# Designing a two-helix binder against shikimate kinase

Target, shikimate kinase from Actinomycetota: MVDGRASDGGPARHVALVGLMGSGKSNVGRRLAPKVGRVFRDADDVLAERTGRSVRAWFEEDGEAAFRAAEADVLRALLDAAQPSVVACGGGVVVTGANRERLAQPDVVVVWLRADPAFLASRAGPKPHRPLLTGDPRTTLARLHAERAAWYAEVADVVVDVAPFHGADEESRVNLADAVAERVRGRLSPSARSPGASPGPSPVRAADRSVASGGGT

Starting design, a minibinder: HREREERRLRRRRREEELRDLEELIMKLEKRLEKRRKKGGKDSKETKKLMRSLLFLMEYFWDRLEDLEDLDRDAEDEDDDDRRRRRRR

Computed backbone of the complex, before any changes:
Amino acid sequence: MVDGRASDGGPARHVALVGLMGSGKSNVGRRLAPKVGRVFRDADDVLAERTGRSVRAWFEEDGEAAFRAAEADVLRALLDAAQPSVVACGGGVVVTGANRERLAQPDVVVVWLRADPAFLASRAGPKPHRPLLTGDPRTTLARLHAERAAWYAEVADVVVDVAPFHGADEESRVNLADAVAERVRGRLSPSARSPGASPGPSPVRAADRSVASGGGT
Amino acid sequence: HREREERRLRRRRREEELRDLEELIMKLEKRLEKRRKKGGKDSKETKKLMRSLLFLMEYFWDRLEDLEDLDRDAEDEDDDDRRRRRRR
């Protein structure tokens, strides 16, 4: 028996990435996972694989409420697994109260990839195949931020601001993943408790960070 | 090799997913516009349609970001391959 039982020290902790759309959850997760010895899981991909259903099928046949229930089931399955993982969560995962309760447990380190909605909207820009969607990205992001920011703050153990890493190139994304890895390093132990809804540690300024080792996986 | 093939398969899946979602979103936006012209903007059906569009737009943007990242990773691999071929 390890001393961690009395403190709820279970298996190695998962890392869950939360934040608004465009904050880089999947890219950061793919790059972070090998840096912390974990497999990467995209929760929406797992949902599609487990159910055999596309998002279109969910909306045509069952609706958003059914999707949210399946999303919650997948989140639980991923976080209850013995093999530790880095999970990129959907931007709306925090809408469901049961998900916030699960994310608050000591076996998960939650990272909020935080960004101002105006900053995220400026990066959205015109895109092929979505002129109607880009017609209102600022309003959409501002609304989602207003709805969700307190919930992201409630579940986050670590907050990393993404704006200092604002480039869309590979170097900027590697630097963000390195910053996240540094912030979670001391929290992956089975005996560590998540500080949860407490004020998180101060983010490390990007300008003060040394260059990470390039190319290593 | 396996990582490159897995990335190519994920990229193809994202492209297909995004085309399917874009078509659905455009259909629903047309329905929303039609309902608003009829003056039914506060109806239960109109509110449900707006919520669906919000969800689909959020999902679309997340998948688009992932596709753009996969495309950048492929470009970096092609650049590395060119450098490798030029070495003595």
């Amino acid at each position: 028996m390890v001393d961690g039982r009395a403190s709820d020290g279970g298996p190695a902790r998962h890392v869950a990435l939360v934040g608004l759309m465009g904050s880089g959850k999947s890219n950061v997760g793919r790059r972070l996972a090998p840096k912390v010895g974990r497999v990467f899981r995209d929760a929406d991909d797992v949902l599609a694989e487990r159910t055999g259903r596309s998002v279109r099928a969910w909306f045509e046949e069952d609706g958003e409420a059914a999707f949210r229930a399946a999303e919650a089931d997948v989140l639980r399955a991923l976080l209850d697994a013995a093999q530790p993982s880095v999970v990129a969560c959907g931007g709306g995962v925090v809408v469901t109260g049961a998900n916030r309760e699960r994310l608050a447990q000591p076996d998960v380190v939650v990272v909020w990839l935080r960004a101002d909605p105006a900053f995220l909207a400026s990066r959205a820009g015109p895109k092929p195949h979505r002129p109607l969607l880009t017609g209102d990205p600022r309003t959409t992001l501002a609304r989602l931020h207003a709805e969700r920011a307190a919930w992201y703050a409630e579940v986050a153990d670590v907050v990393v601001d993404v704006a200092p890493f604002h480039g869309a190139d590979e170097e900027s994304r590697v630097n963000l993943a390195d910053a996240v890895a540094e912030r979670v390093r001391g929290r992956l132990s089975p005996s560590a408790r998540s500080p949860g809804a407490s004020p998180g540690p101060s983010p490390v300024r990007a300008a003060d960070r040394s260059v990470a080792s390039g190319g290593g996986t | 090799h396996r990582e490159r093939e897995e990335r190519r398969l994920r990229r193809r899946r994202r492209e297909e997913e995004l085309r399917d979602l874009e078509e659905l979103i455009m259909k629903l936006e047309k329905r929303l516009e039609k309902r608003r012209k009829k003056g039914g903007k506060d109806s239960k059906e109109t509110k449900k349609l707006m919520r669906s569009l919000l969800f689909l737009m959020e999902y679309f943007w997340d998948r688009l970001e992932d596709l753009e990242d996969l495309d950048r990773d492929a470009e970096d691999e092609d650049d590395d391959d060119r450098r490798r071929r030029r070495r003595r």

Every structure and every binding effect described below is a computer prediction, not a laboratory measurement.

## M57Y, L64I and D76E

All three mutations sat on the binder's second helix. In the reference, at this point the starting design, Met57 packed against the target's Leu133 and Leu64 against its Arg130. Asp76 lay against Glu170, an uncomfortable pairing of two acids.

Effect on predicted affinity of M57Y, L64I and D76E together: none expected. The reference stayed as it was. Tyr57 reached the target's Met21, Thr134 and Thr140, while Ile64 held no lasting contact. Glu76 stayed close to Glu170 but also formed a salt bridge with Arg173. The new contacts may simply have offset the lost ones.

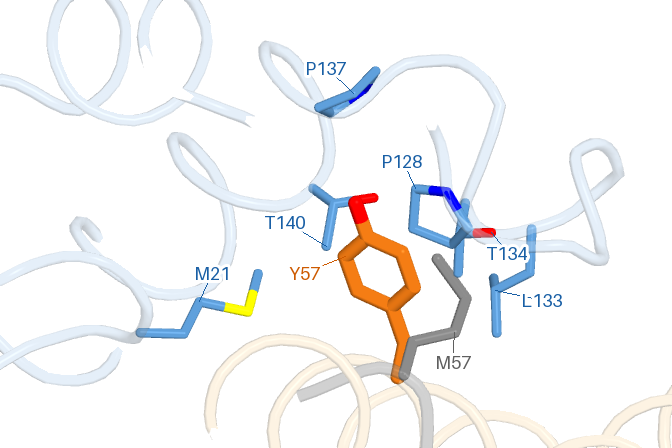
Binder mutation M57Y, with the old side chain in gray, the new one in orange and target residues including Met21, Leu133, Thr134 and Thr140 in blue. The close-ups each come from a single predicted structure, whose polar contacts are dashed; some don't hold up in repeat predictions, and the text doesn't count them.

## E22F and E58K

Glu22, on the first helix, packed against the target's His129. Glu58, on the second, touched Met21 and Gly91 and formed a salt bridge with Arg148. This design replaced the first acid with an aromatic ring and the second with a base.

With E22F and E58K in place, predicted target binding was severely diminished, and neither mutation was kept. The model could not place the binder reliably, so there were no new contacts to interpret. One plausible contributor is charge: a lysine at position 58 would repel Arg148 where glutamate had attracted it. The share due to E22F is unknown.

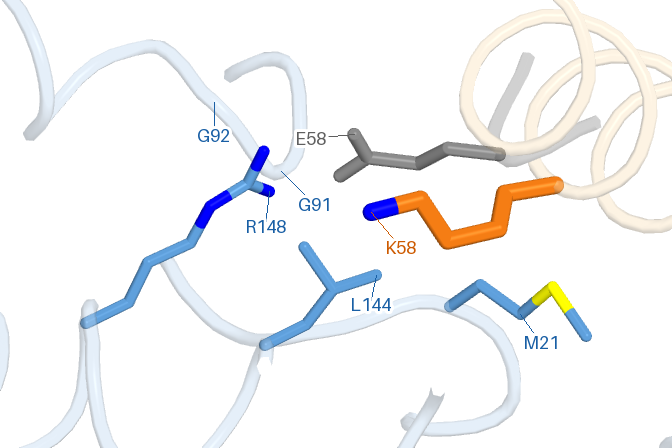
Binder mutation E58K, shown with the target's Met21, Gly91, Gly92, Leu144 and Arg148.

## D62Y and R72D

Both positions were on the second helix. Asp62 packed on the target's Met21 and formed a salt bridge with Lys25. Arg72 packed on Ala168, with its charge near that of Arg173.

Grafting D62Y and R72D onto the reference was predicted to loosen its grip on the target, so the reference did not change. Tyr62 still lay against Lys25, and Asp72 gained a salt bridge with Arg173. On the first helix, however, Glu23 lost its salt bridge with the target's Arg56. Tyrosine's lack of a negative charge to pair with Lys25 may have contributed, though the two mutations were not tested apart.

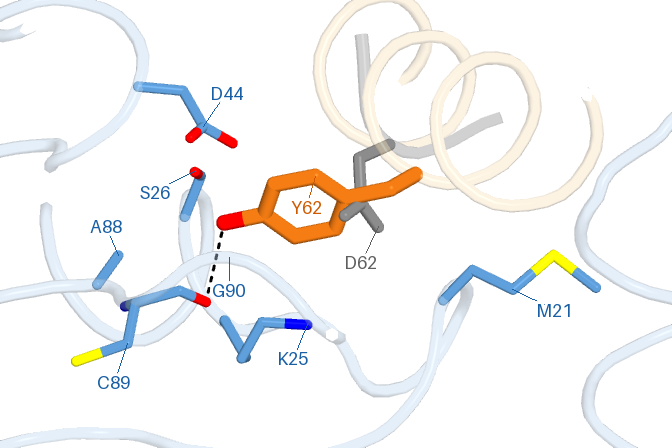
Binder mutation D62Y, shown with the target's Met21, Lys25, Ser26, Asp44 and nearby residues 88 to 90.

## L24D and Y59M

Leu24, on the first helix, packed on the target's Arg56. Tyr59, on the second, packed on Asp44 and Val55.

Effect on predicted affinity of L24D with Y59M: detrimental. The pair was dropped. Asp24 formed a salt bridge with Arg56, and Met59 touched the same two residues as the tyrosine had. The losses came elsewhere: the binder's Leu21 no longer packed on Val55, Asp62 lost its salt bridge with Lys25, and Arg63 lost its salt bridge with Asp42. Those losses may have outweighed the one new salt bridge.

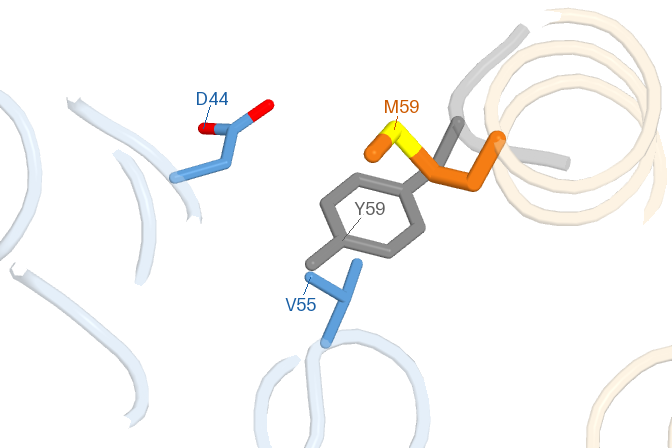
Binder mutation Y59M, shown with the target's Asp44 and Val55.

## D66G

Asp66, on the second helix, formed a salt bridge with the target's Arg30. This single mutation removed the whole side chain.

In the D66G mutant, predicted target binding was preserved, neither better nor worse, and the reference stayed in place. Gly66 made only slight contact with Ser26. The binder's Arg10 no longer sat near Arg30, while Asp62 now lay close to the acidic Asp44 and hydrogen-bonded to the backbone of Gly91. The salt bridge at position 66 therefore seemed dispensable, perhaps because relief of the Arg10–Arg30 repulsion made up for its loss.

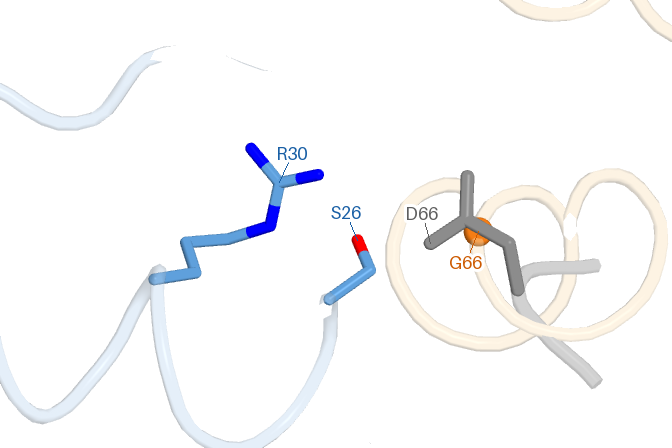
Binder mutation D66G, shown with the target's Ser26 and Arg30.

## L54E

Leu54, on the second helix, made only light contact with the target's Thr140, Arg143 and Leu144. The mutation put an acid there.

Grafting L54E onto the reference was predicted to leave its grip on the target unchanged, and the mutation was not carried forward. Glu54 formed a salt bridge with Arg143 and packed on Leu144, but it also came close to Glu147. Attraction to the arginine and repulsion from the glutamate may have cancelled out.

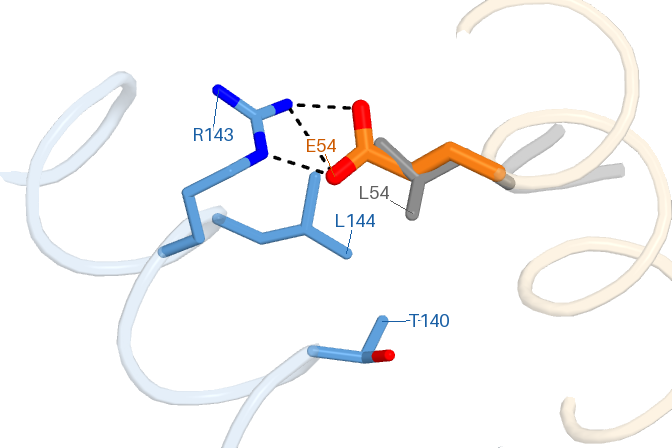
Binder mutation L54E, shown with the target's Thr140, Arg143 and Leu144.

## L54V and E58V

This design returned to two positions already tried. Leu54 was again the lightly touching residue near Leu144, and Glu58 the partner of the target's Arg148.

Effect on predicted affinity of L54V with E58V: detrimental, and the reference was retained. Val54 packed on Leu144. Val58 kept the contact with Met21 but lost both Gly91 and the salt bridge with Arg148. Valine has no charge to offer that arginine, which is a likely part of the cost, although L54V could also have contributed.

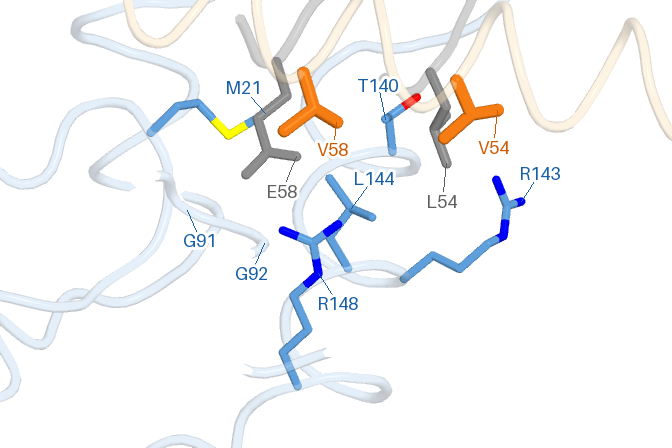
Binder mutations E58V and L54V, shown with the target's Met21, Gly91, Gly92, Thr140, Arg143, Leu144 and Arg148.

## R14P

Arg14, on the first helix, formed a salt bridge with the target's Asp45. The only mutation here exchanged it for proline.

In the R14P mutant, predicted target binding was diminished, and the mutation was rejected. Pro14 held no lasting contact. Some contacts appeared elsewhere, with the binder's Trp61 reaching Ala124 and Asp66 hydrogen-bonding to Ser26, but they did not compensate. Proline cannot replace arginine's positive charge, and it also fits poorly inside most helices; either could explain the loss.

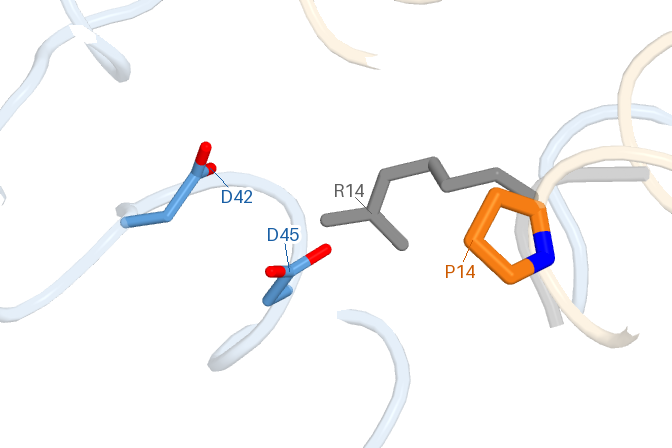
Binder mutation R14P, shown with the target's Asp42 and Asp45.

## F55Y and D62T

Phe55, on the second helix, packed on the target's Phe59, Glu64, Phe67 and Arg68. Asp62 was still the residue in contact with Met21 and Lys25.

Grafting F55Y and D62T onto the reference was predicted to weaken its hold on the target, so neither was kept. Tyr55 retained every contact except Glu64. Thr62 only grazed Met21 and lost the salt bridge with Lys25. On the first helix, Lys27 gained a salt bridge with Glu60. The uncharged threonine's inability to pair with Lys25 may have mattered, but the effects of the two mutations cannot be separated.

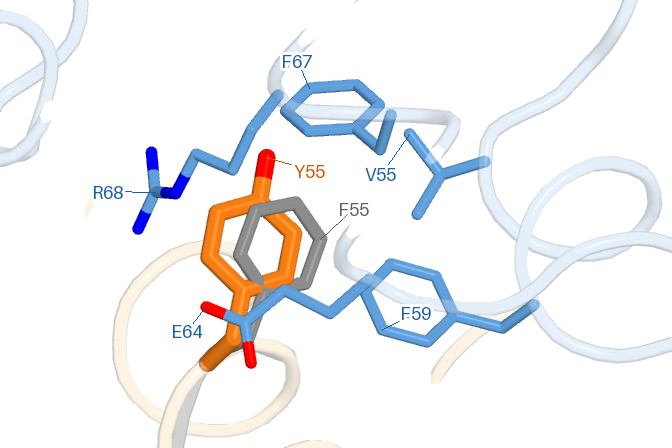
Binder mutation F55Y, shown with the target's Val55, Phe59, Glu64, Phe67 and Arg68.

## D62M and L70Y

Asp62 was changed once more, this time to a long nonpolar side chain. Leu70, further along the same helix, had only brushed the target's Arg30.

Effect on predicted affinity of D62M with L70Y: strongly detrimental. The reference was unchanged. The model gave no trustworthy placement for the binder, so contacts cannot explain the drop. Methionine could not have replaced the charge pairing with Lys25, but L70Y may have been just as responsible.

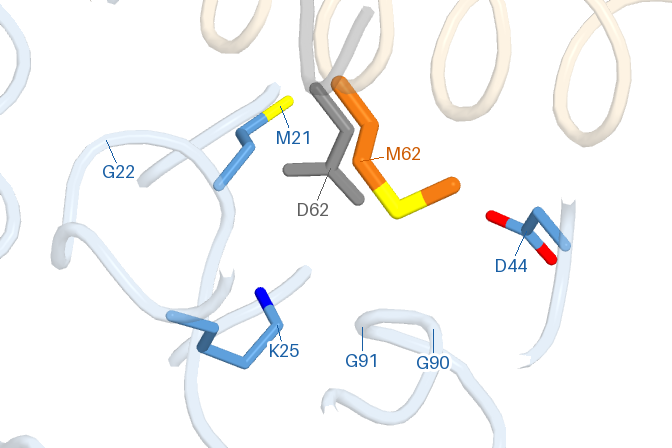
Binder mutation D62M, shown with the target's Met21, Gly22, Lys25, Asp44, Gly90 and Gly91.

## D73M

Asp73, near the end of the second helix, formed a salt bridge with the target's Arg31. This design changed nothing else.

In the D73M mutant, predicted target binding was enhanced, and D73M became part of the new reference. Met73 made only light contact with Arg30 and Arg31. Elsewhere, the binder's Met57 gained Leu132 and Trp61 exchanged Pro137 for Ala124, while Glu65 and Asp69 each lost a hydrogen bond. These contacts do not clearly explain the gain.

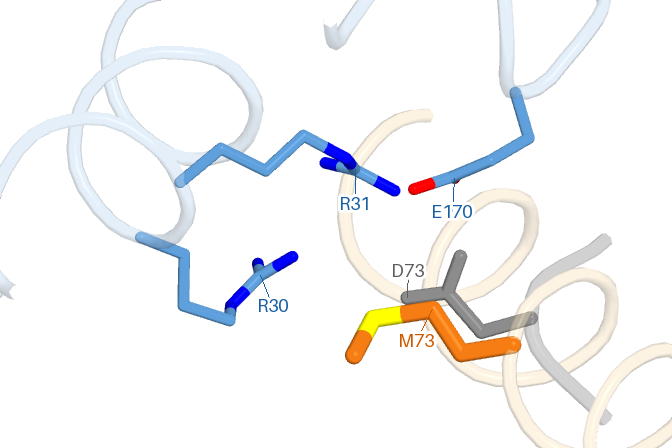
Binder mutation D73M, shown with the target's Arg30, Arg31 and Glu170.

## F55I, M57R and D76H

In the new reference, Phe55 packed on the target's Val55, Glu64 and Phe67, and Met57 on Leu132 and Leu133. Asp76 still sat near the like-charged Glu170. All three positions were on the second helix.

Grafting F55I, M57R and D76H onto the reference was predicted to improve its grip on the target, and all three were carried forward. Ile55 packed on Phe59 and Glu64, and Arg57 on Thr134 and Gly135. His76 made no lasting contact. The first helix gained packing on Leu133 and Glu60 but lost the salt bridge between its Asp20 and Arg56. Removing the acid opposite Glu170 may have helped, though the gain belongs to the trio as a whole.

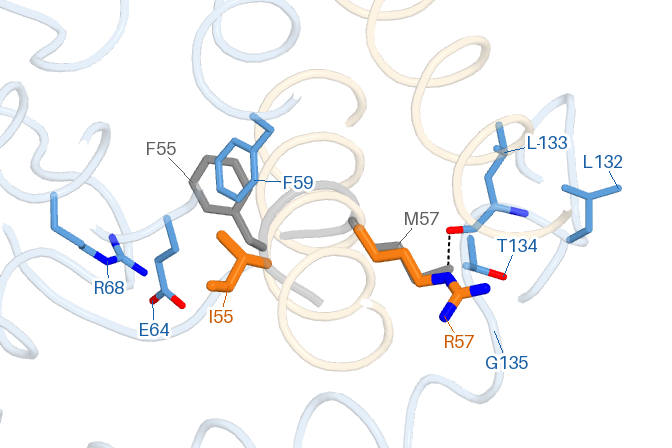
Binder mutations M57R and F55I, shown with the target's Phe59, Glu64, Arg68, Leu132, Leu133, Thr134 and Gly135.

## K27R and R51P

Lys27, on the first helix, now formed a salt bridge with the target's Glu60. Arg51, on the second, formed salt bridges with Glu64 and Glu147, despite lying near Arg68.

Effect on predicted affinity of K27R with R51P: detrimental. The reference was kept. Arg27 preserved the salt bridge with Glu60, but Pro51 made no steady contact. Proline has no charge to offer the two glutamates, so R51P is the likelier source of the loss, though it was not tested alone.

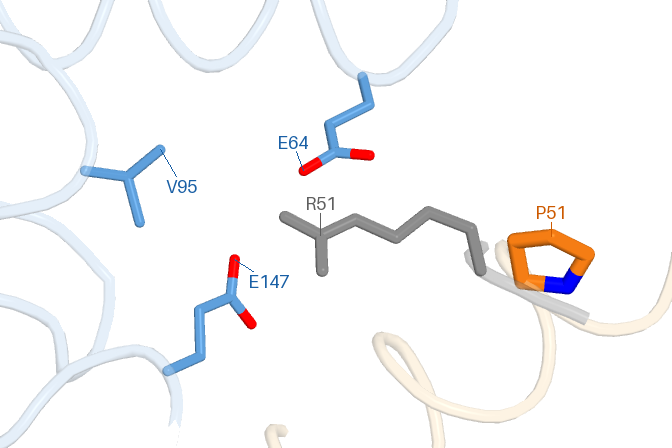
Binder mutation R51P, shown with the target's Glu64, Val95 and Glu147.

## Y59H and R72V

Tyr59 packed on the target's Asp44 and Phe67. Arg72 hydrogen-bonded to the backbone of Ala168 but sat near the like-charged Arg173. Both were on the second helix.

With Y59H and R72V in place, predicted target binding was enhanced, and both mutations joined the reference. His59 hydrogen-bonded to Asp44 and packed on Val55 and Phe67. Val72 packed on Asp169, Glu170 and Arg173. Relief of the repulsion between the two arginines may have contributed, but the mutations were tested only as a pair.

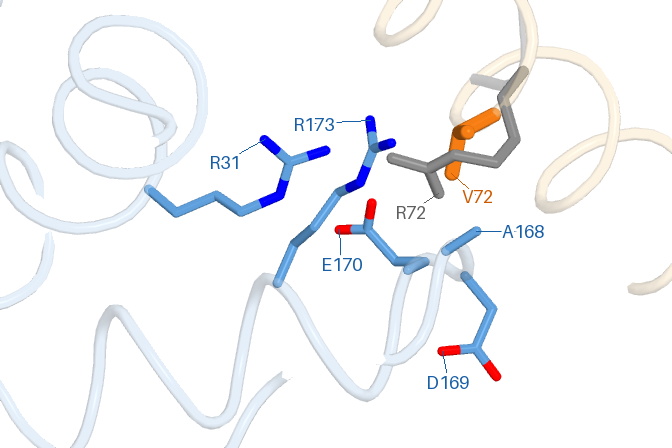
Binder mutation R72V, shown with the target's Arg31, Ala168, Asp169, Glu170 and Arg173.

## S52W, F60Y and L64Y

This design enlarged three side chains on the second helix. Ser52 packed on the target's Phe59, Phe60 on Leu133 and Thr134, and Leu64 only skimmed Lys127.

Grafting S52W, F60Y and L64Y onto the reference was predicted to leave its grip on the target unchanged, so none was kept. Trp52 spread over Trp58, Phe59, Gly63, Glu64 and Phe67. Tyr60 and Tyr64 both reached Pro126. Meanwhile, on the first helix, Arg14 lost its salt bridge with Asp42 and Leu21 its packing on Val55. Those losses may have offset the added aromatic contact.

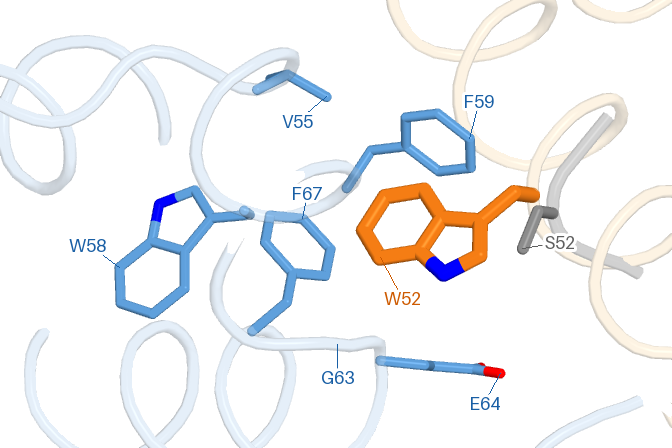
Binder mutation S52W, shown with the target's Val55, Trp58, Phe59, Gly63, Glu64 and Phe67.

## The best design

The best design overall was the reference carrying D73M, F55I, M57R, D76H, Y59H and R72V. Its predicted binding was far stronger than that of the starting design.

Final design: HREREERRLRRRRREEELRDLEELIMKLEKRLEKRRKKGGKDSKETKKLMRSLLILREHFWDRLEDLEDLDVMAEHEDDDDRRRRRRR

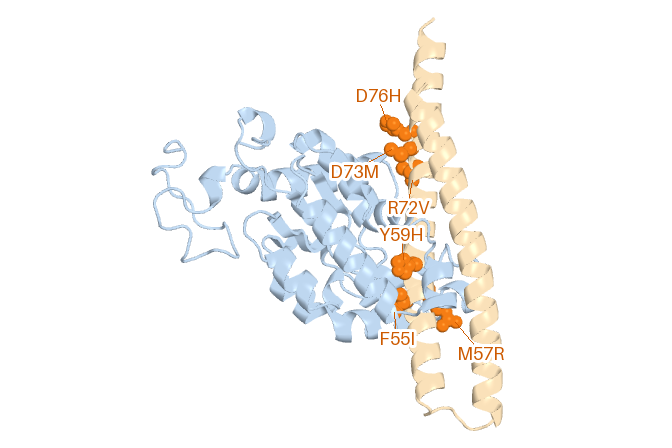
The final complex, with the target in pale blue, the binder in pale orange and the side chains that differ from the start as orange spheres.

## What this target wants from a binder

The predictions favor a binder that matches the target's charges. Basic side chains at binder positions 13, 14 and 63 face the target's Asp42, Asp45 and Glu49, while Lys27 and Arg51 face Glu60, Glu64 and Glu147. Losing Arg14 was costly by itself, and losing Arg51 probably was too. Acids suit positions 20 and 23, opposite Arg56, and position 58, opposite Arg148. Both designs that removed Glu58 fared worse, though each carried a second mutation.

Position 62 is best left as aspartate: tyrosine, threonine and methionine all appeared in weaker designs, always with another change. Its salt bridge with Lys25 is absent from the final model, so that contact cannot be the whole explanation.

Between the charges, nonpolar side chains carry the packing: Leu21 on Val55, Ile25 and Phe60 on Leu133, and Trp61 across Met21, Ala124, Thr134 and Pro137. Isoleucine at 55 and histidine at 59 belong to the best design, but neither was tested alone. Extra bulk at 52, 60 and 64 brought no expected gain.

Near the end of the second helix, the predictions favor fewer charges: methionine at 73, and probably valine at 72 and histidine at 76. Not every salt bridge earns its place, since Asp66 could be lost without a predicted penalty and replacing Asp73 brought a gain. The things to avoid are like charges facing each other, proline in place of a helix arginine that pairs with an acid, and the loss of Glu58 or Asp62.